The surface this binder covers is a stretch of β-strands and an adjoining loop on a DUF3617 family protein from Sphingomonas. Glycines leave low spots between its hydrophobic side chains, and polar residues lie alongside. The binder is a helical miniprotein of 68 residues. All structures here are computer models, and every effect on binding is predicted from them rather than measured.

Target sequence: MCVGATLVVAATPLPRLAQIPGGLWEVSGIPGQAPVRQCFSTRTITQFEHRGEACPRTVVSQSGDTTVLQYNCPSGGFGRSEVTVITPRSLRIDTQGISRGLPFHFVMQARRIGGCPGY

Starting binder: QNVKKVIRILKKLKKKFKGRPKLAQYIEILISILENFPEDMVEEILDFFFEKQPEAKEEYEKELKKEQ

The two are predicted to dock like this:
Amino acid sequence: MCVGATLVVAATPLPRLAQIPGGLWEVSGIPGQAPVRQCFSTRTITQFEHRGEACPRTVVSQSGDTTVLQYNCPSGGFGRSEVTVITPRSLRIDTQGISRGLPFHFVMQARRIGGCPGY
Amino acid sequence: QNVKKVIRILKKLKKKFKGRPKLAQYIEILISILENFPEDMVEEILDFFFEKQPEAKEEYEKELKKEQ
């Protein structure tokens, strides 16, 4: 991103995750499920267990290619996702939390395989 | 430490619920969550879990009394 912004006195590192485009992603590693191919934005893929709702989120930490997000959902529940950018088209997502009263914790891999209309 | 005590009790519950493999699995995942979330969220995390798991709540409270 913007090297020219280095002239700004209070330069802030740009979120690595925000540079990852939406599109058609293949997601694997979900317990008991075959890989899923679906259109995702970065928001929906990083809150996978709550992907059907808008959940306020906070960046807990960001170091190198790894961003830790925490999100709380109005319908109840929450999650924490550790997202590592392997390449611009490949993510490792270690996600954990509680959805509908059930705890979850698993690692999934996401690979962008194309575009999606509207993404 | 409060979170270490909670985890110790949950490990006892996991053992007690061997005959309920789904519940035991949920308790194992809950332990993992508590190990990775800030300590000041422990009470809220437990409240979310126990809202849907009344048998686990009952046994948790029994074990908690034993450790007082």

Every residue mentioned with a number of 70 or above belongs to the target, and the rest belong to the binder. Initially, the binder's second helix lies along the target's Gln96, Gly97 and Leu102 through His105. Phe37, in the following loop, meets Phe78, Arg80 and Gln96, while the third helix covers Gly76 through Phe78, Ile98, Gly101 and Pro103. Each variant is built from and compared with the reference, meaning the best design so far.

The first variant combines Ser32 to Gln with Phe48 to Glu, and the modelled interaction gets stronger. Gln32 keeps the serine's hydrogen bond to the target's His105. Glu48 still rests against Phe78 and Ile98 but gives up the ring's contacts with Gly76 and Gly77. This variant alone cannot say which mutation helps. Both are carried forward in the new reference.

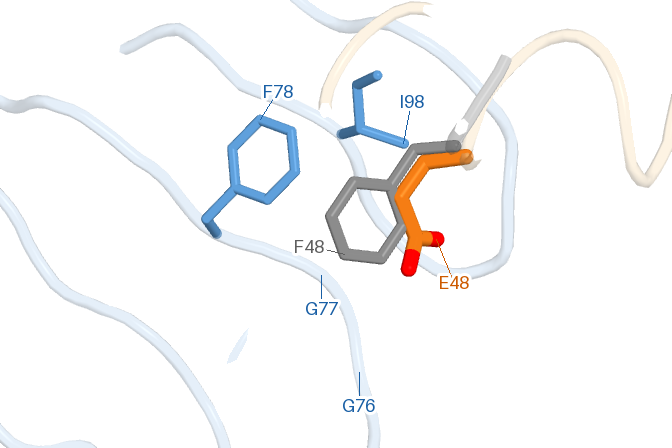
Phe48 to Glu beside the target's Gly76, Gly77, Phe78 and Ile98, with the old side chain gray, the new one orange and target residues blue. Throughout, dashed lines are the polar contacts of just the one model drawn; the text counts only contacts that most of the models share.

Leu30 to Val, in the second helix, strengthens the modelled interaction. The leucine only grazes the target's Ile98 and Pro103, whereas the valine settles against Pro103, a contact that the binder's Ile33 now loses. The shorter, branched side chain may let the helix sit more comfortably over the proline ring. Val30 joins the reference.

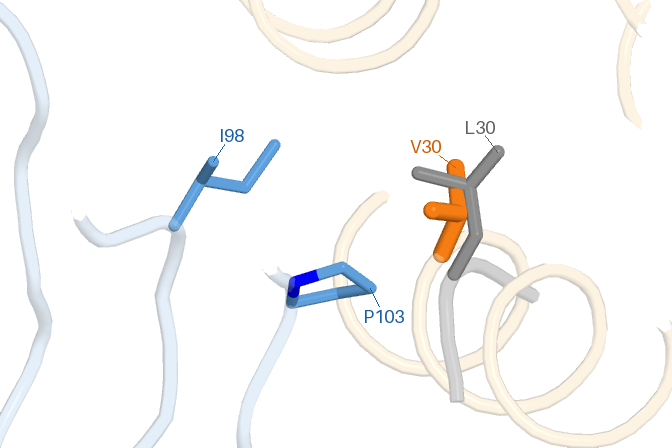
Leu30 to Val, with the target's Ile98 and Pro103.

With Phe37 to Tyr, the modelled interaction becomes much weaker. The loop's ring stays against the target's Phe78, Arg80 and Gln96, and the tyrosine adds hydrogen bonds to the backbone of the latter two. However, it loses Gly79, and the binder's Glu44 comes away from Phe78. A plausible reading is that accommodating the hydroxyl lifts the ring out of a close fit over the glycine.

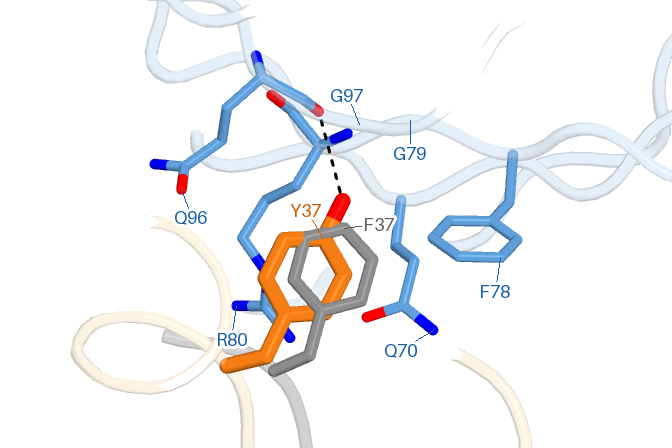
Phe37 to Tyr among the target's Gln70, Phe78, Gly79, Arg80, Gln96 and Gly97.

Pairing Ile33 to Tyr with Glu44 to Leu weakens the modelled interaction greatly. In the reference, Ile33 lies over the target's Gly97 and Glu44 leans on Phe78. The variant cannot be placed reliably on the target, so its contacts are unknown. A tyrosine might be too large for the space above the glycine, but the two mutations cannot be judged separately.

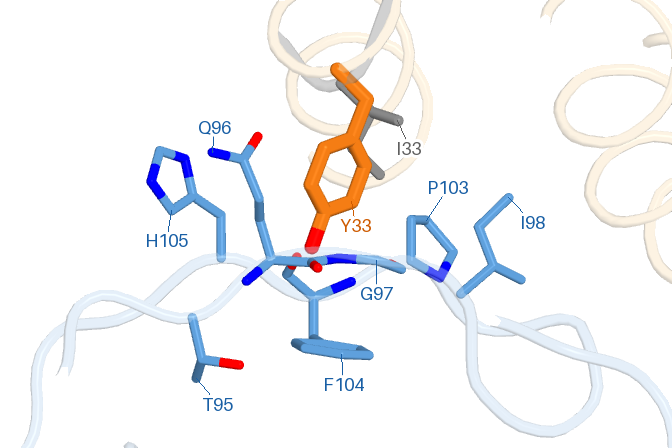
Ile33 to Tyr near the target's Thr95 through Ile98 and Pro103 through His105, with the variant laid onto the earlier design's pose.

Glu48 to Phe restores the starting residue, and the modelled interaction gets weaker. The ring spreads across the target's Gly76, Gly77, Phe78 and Ile98, but cannot make the hydrogen bond to the Gly77 backbone that glutamate forms in the current reference. Ile33 also replaces Glu44 against Phe78. This isolates one of the first variant's mutations and suggests that a flexible, polar side chain suits this site better than a rigid ring.

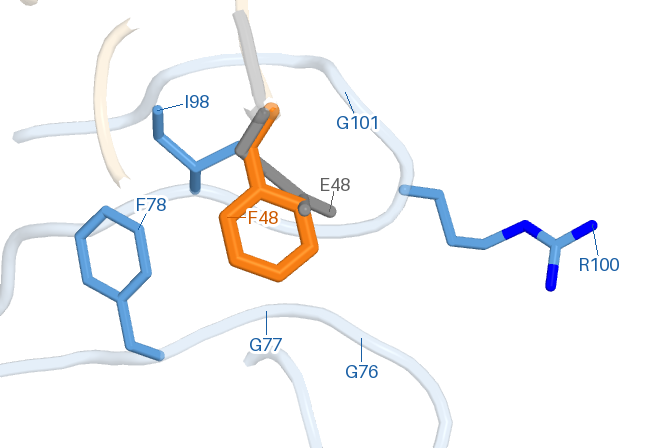
Glu48 to Phe, with the target's Gly76, Gly77, Phe78, Ile98, Arg100 and Gly101.

A far weaker modelled interaction follows from Met41 to His in the third helix. The methionine lies against the target's Phe78, while the histidine leaves it and hydrogen bonds to Gln70. Methionine's pliable, nonpolar chain can mould itself to an aromatic ring, and a polar contact, which must compete with water, is probably a poor replacement.

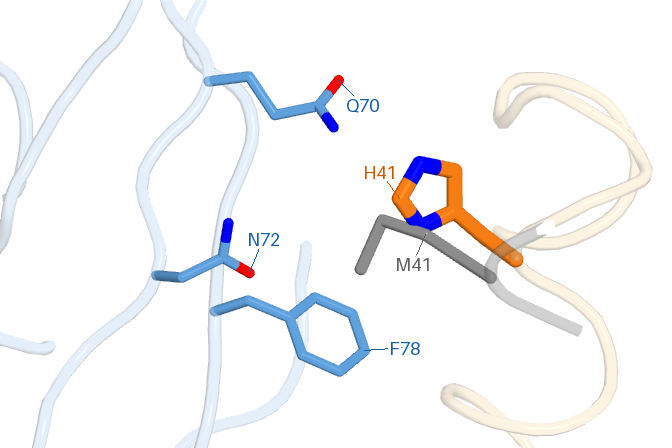
Met41 to His near the target's Gln70, Asn72 and Phe78.

Trimming Ile45 to Ala also makes the modelled interaction much weaker. The alanine still touches the target's Phe78 and now meets Ile98, but the interface rearranges around it. Ile33 gains Phe78 and Ile98, and Met41 gains Gln70, while Asn36 loses its hold on Gln96 and Glu44 leaves Phe78. The isoleucine's bulk seems to set how the binder sits, and the new contacts do not compensate for removing it.

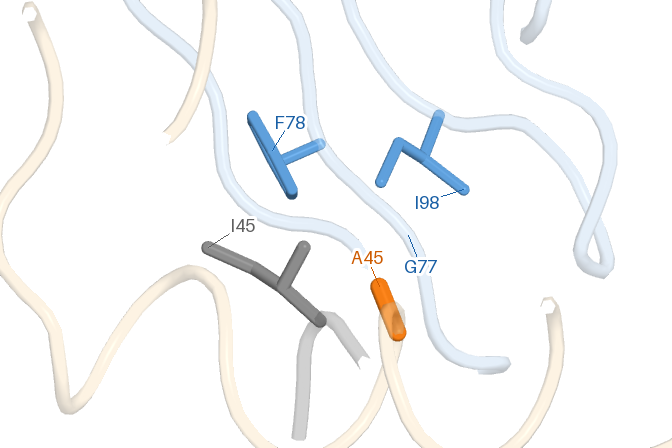
Ile45 to Ala beside the target's Gly77, Phe78 and Ile98, with the old binder laid onto the new pose.

When the mutation is Gln32 to Arg, the modelled interaction weakens. Both side chains hydrogen bond to the target's His105, so the contacts do not explain the difference. Arginine's extra length or positive charge could carry a cost here.

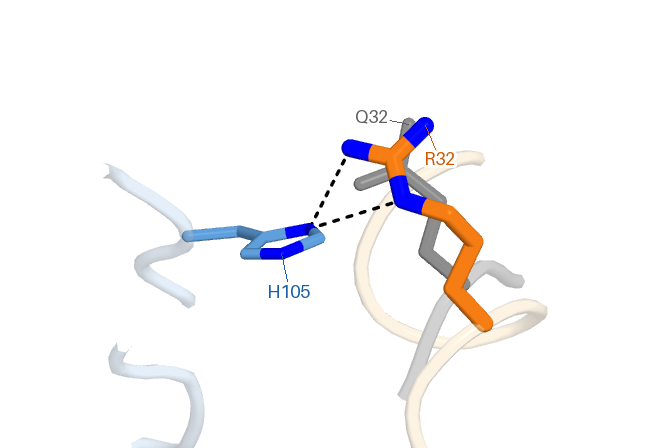
Gln32 to Arg next to the target's His105.

Met41 to Phe yields a weaker modelled interaction. Like the histidine, the phenylalanine abandons the target's Phe78 for Gln70. Elsewhere, Ile33 regains Pro103 and Glu48 loses its hydrogen bond to Gly77. Hydrophobicity alone is apparently not enough: neither ring reaches Phe78 as the flexible methionine does, although the nonpolar one costs less.

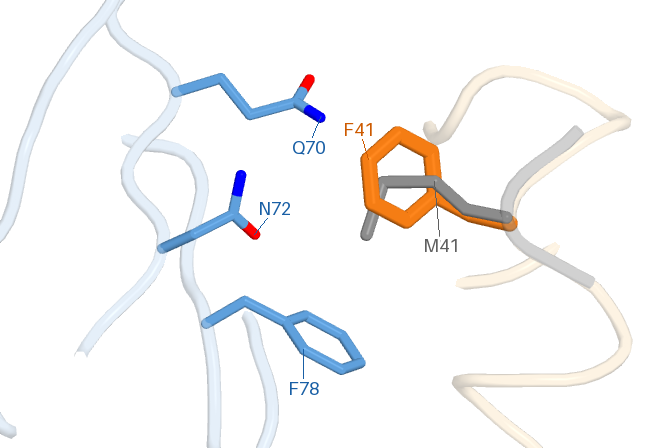
Met41 to Phe, with the target's Gln70, Asn72 and Phe78.

Under Ile33 to His together with Asn36 to Gln, the modelled interaction is far weaker. In the reference, Ile33 covers the target's Gly97, and Asn36 hydrogen bonds to Gln96 and, through a backbone interaction, to Arg80. No trustworthy arrangement emerges for the variant. Both variants with a ring at position 33 end this way, which hints at limited room there, though each carries a second mutation.

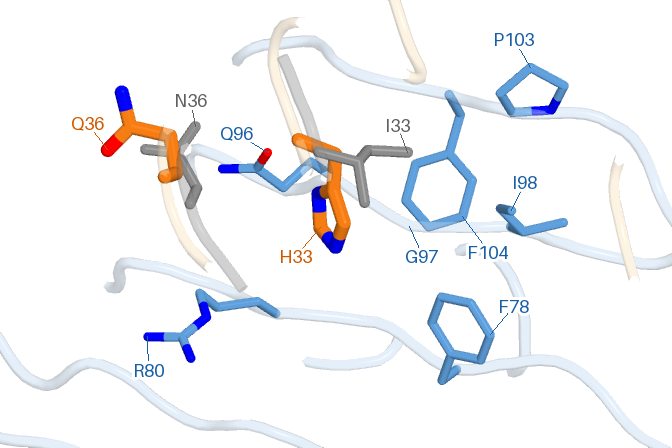
Ile33 to His and Asn36 to Gln near the target's Phe78, Arg80, Gln96 through Ile98, Pro103 and Phe104, with the variant laid onto the earlier design's pose.

Reversing a charge with Glu44 to Lys makes the modelled interaction stronger. Either side chain leans on the target's Phe78, so the contacts leave the gain unexplained. Lysine's longer hydrocarbon stem may cover the ring better, and positive charges can interact favorably with aromatic faces. The reference now includes Lys44.

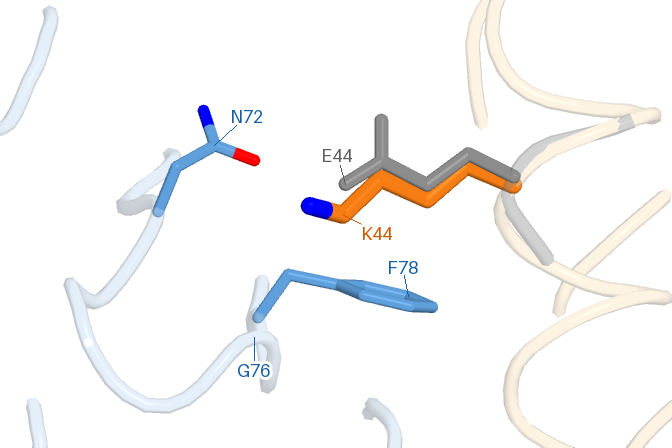
Glu44 to Lys beside the target's Asn72, Gly76 and Phe78.

Phe37 to Tyr is tried on this new reference, and the modelled interaction again gets much weaker. The ring keeps the target's Gln70, Phe78, Arg80 and Gln96, forms the same backbone hydrogen bonds as before, and once more loses Gly79. Lys44 also gains a hydrogen bond to Asn72. The repeat supports the inference that the ring's fit matters more than added polar contacts.

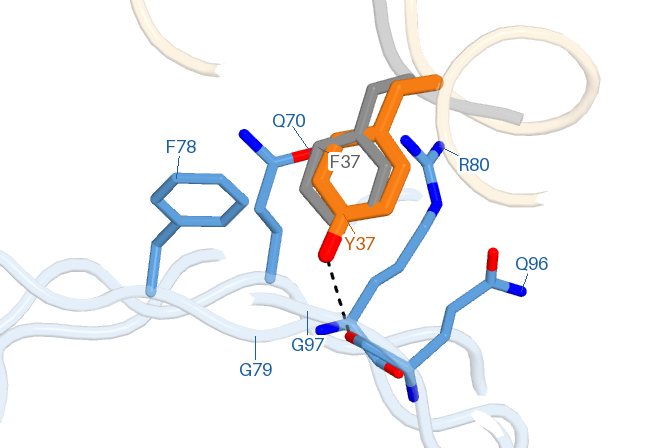
Phe37 to Tyr in the Lys44 background, with the target's Gln70, Phe78, Gly79, Arg80, Gln96 and Gly97.

Ile45 to Leu and Lys52 to Glu, made together, weaken the modelled interaction. Leu45 keeps the target's Phe78 and adds Ile98, while Glu52 stays against Gly101 in the target's loop. The binder's Pro38 picks up Arg80 as Phe37 loses Gln70, suggesting a small shift in seating. The cost could come from the altered branching, the reversed charge or both.

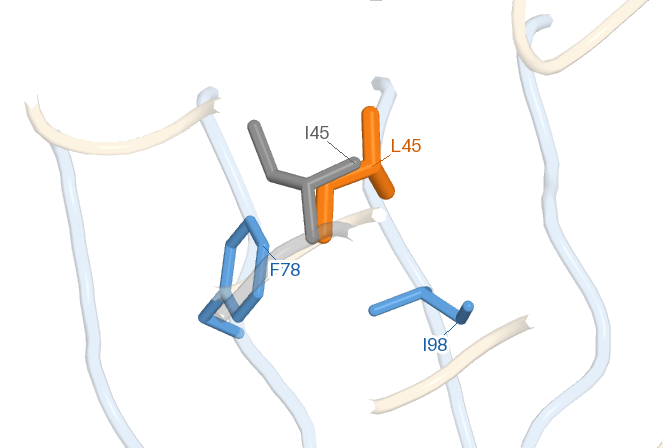
Ile45 to Leu between the target's Phe78 and Ile98.

Combining Tyr26 to Arg with Phe37 to Tyr leaves the modelled interaction much weaker. Arg26 lies against the target's Leu102 and Pro103, just as the tyrosine does. Tyr37 makes its backbone hydrogen bonds to Arg80 and Gln96 but loses nonpolar contact with Gly79 and Gln96. Since Tyr37 alone causes a large predicted loss, little can be concluded about Arg26.

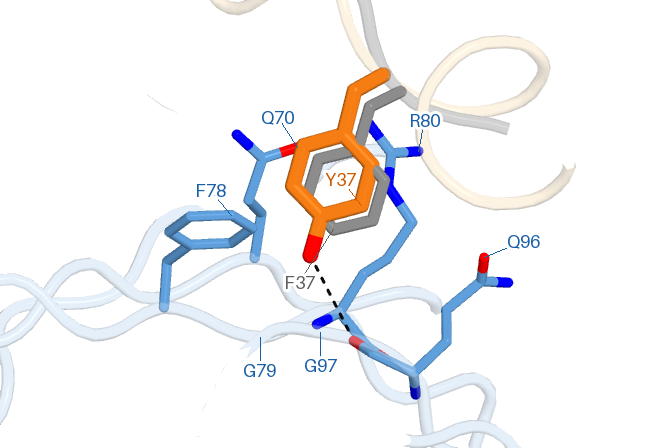
Phe37 to Tyr in the variant carrying Arg26, among the target's Gln70, Phe78, Gly79, Arg80, Gln96 and Gly97.

After Gln32 to His, the modelled interaction is essentially unchanged. The histidine rests against the target's His105 instead of hydrogen bonding to it, and the binder's Asn36 loses its contacts with Gln96. Ring contact may make up for the missing bonds, or those bonds may be worth little. The reference keeps Gln32.

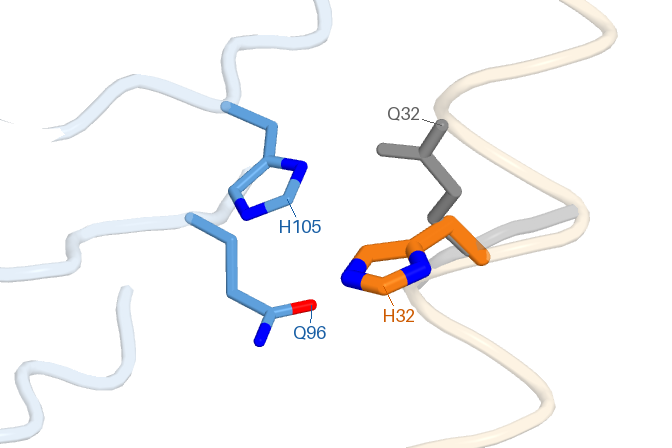
Gln32 to His, with the target's Gln96 and His105.

Ala24 to Val leaves the modelled interaction about the same. Neither residue makes lasting contact with the target from this part of the second helix. A hydrogen bond appears between the binder's Lys44 and the target's Gly76 backbone, without evident benefit, and the mutation is not kept.

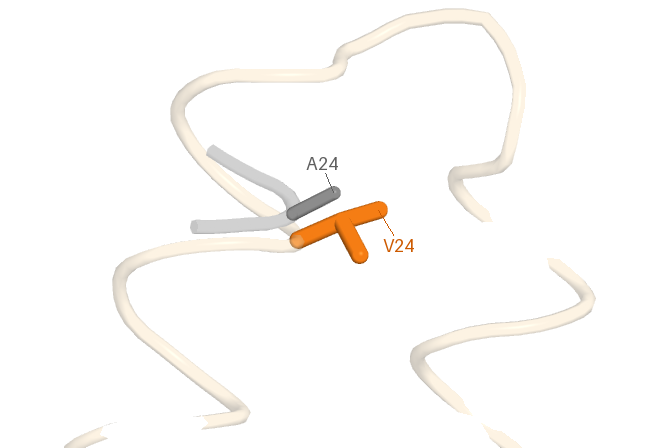
Ala24 to Val, with no target residue close enough to be drawn.

With Asn36 to Val, the modelled interaction gets stronger. The asparagine's hydrogen bonds with the target's Arg80 and Gln96 give way to valine resting against Arg80, and Phe37 also loses contact with Gln96. Arginine has a hydrocarbon stem that a small nonpolar side chain can shelter, which may be worth more than polar contacts that water can readily replace. Val36 enters the reference.

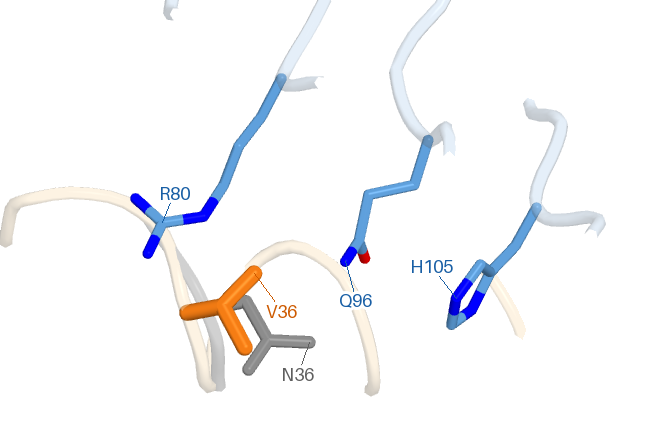
Asn36 to Val near the target's Arg80, Gln96 and His105.

Glu48 to Lys makes no appreciable difference to the modelled interaction. Both residues lie along the target's Gly76, Phe78 and Ile98, and in this reference the glutamate no longer hydrogen bonds to Gly77. Taken with the phenylalanine result, this suggests that a flexible chain with a polar tip matters more than the sign of its charge. Glu48 stays.

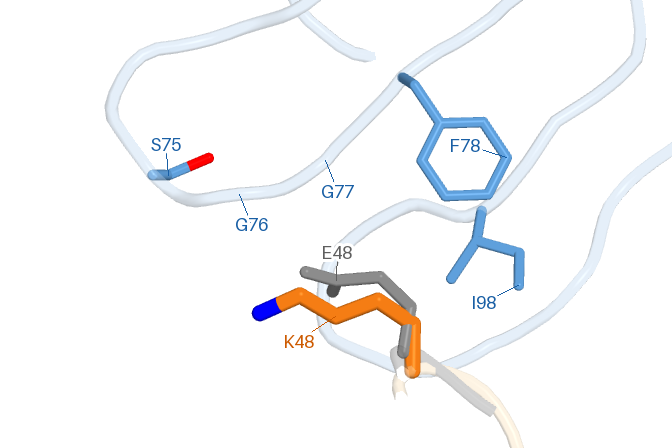
Glu48 to Lys beside the target's Ser75, Gly76, Gly77, Phe78 and Ile98.

The best design overall carries Leu30 to Val, Ser32 to Gln, Asn36 to Val, Glu44 to Lys and Phe48 to Glu. Its interface is modelled with confidence, and its predicted interaction is far stronger than that of the starting binder.

Final binder: QNVKKVIRILKKLKKKFKGRPKLAQYIEIVIQILEVFPEDMVEKILDEFFEKQPEAKEEYEKELKKEQ

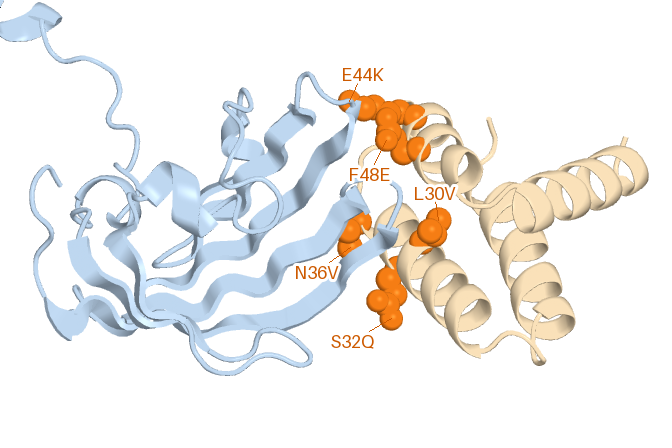
The whole final complex, with the target pale blue, the binder pale orange and side chains that differ from the start as orange spheres.

The predictions favor a binder that closely surrounds the target's Phe78. That means phenylalanine at binder position 37, also lying over Gly79, flexible methionine at 41, isoleucine's bulk at 45, lysine in preference to glutamate at 44, and a flexible charged residue of either sign at 48. Around the target's Pro103, the favored design uses Tyr26, Ile29, Val30 and Phe49, with Ile33 over Gly97 and Lys52 against Gly101, though of these only Val30 is tested alone. Among the polar target residues, Arg80 is best met by a small hydrophobic side chain at position 36, and His105 by glutamine or histidine at 32.

The models argue against tyrosine at binder position 37, rings at 41, alanine at 45, phenylalanine at 48 and arginine at 32, and less certainly against rings at 33. Above all, they disfavor giving up close nonpolar contact with the target's Phe78 and Gly79 in exchange for extra hydrogen bonds.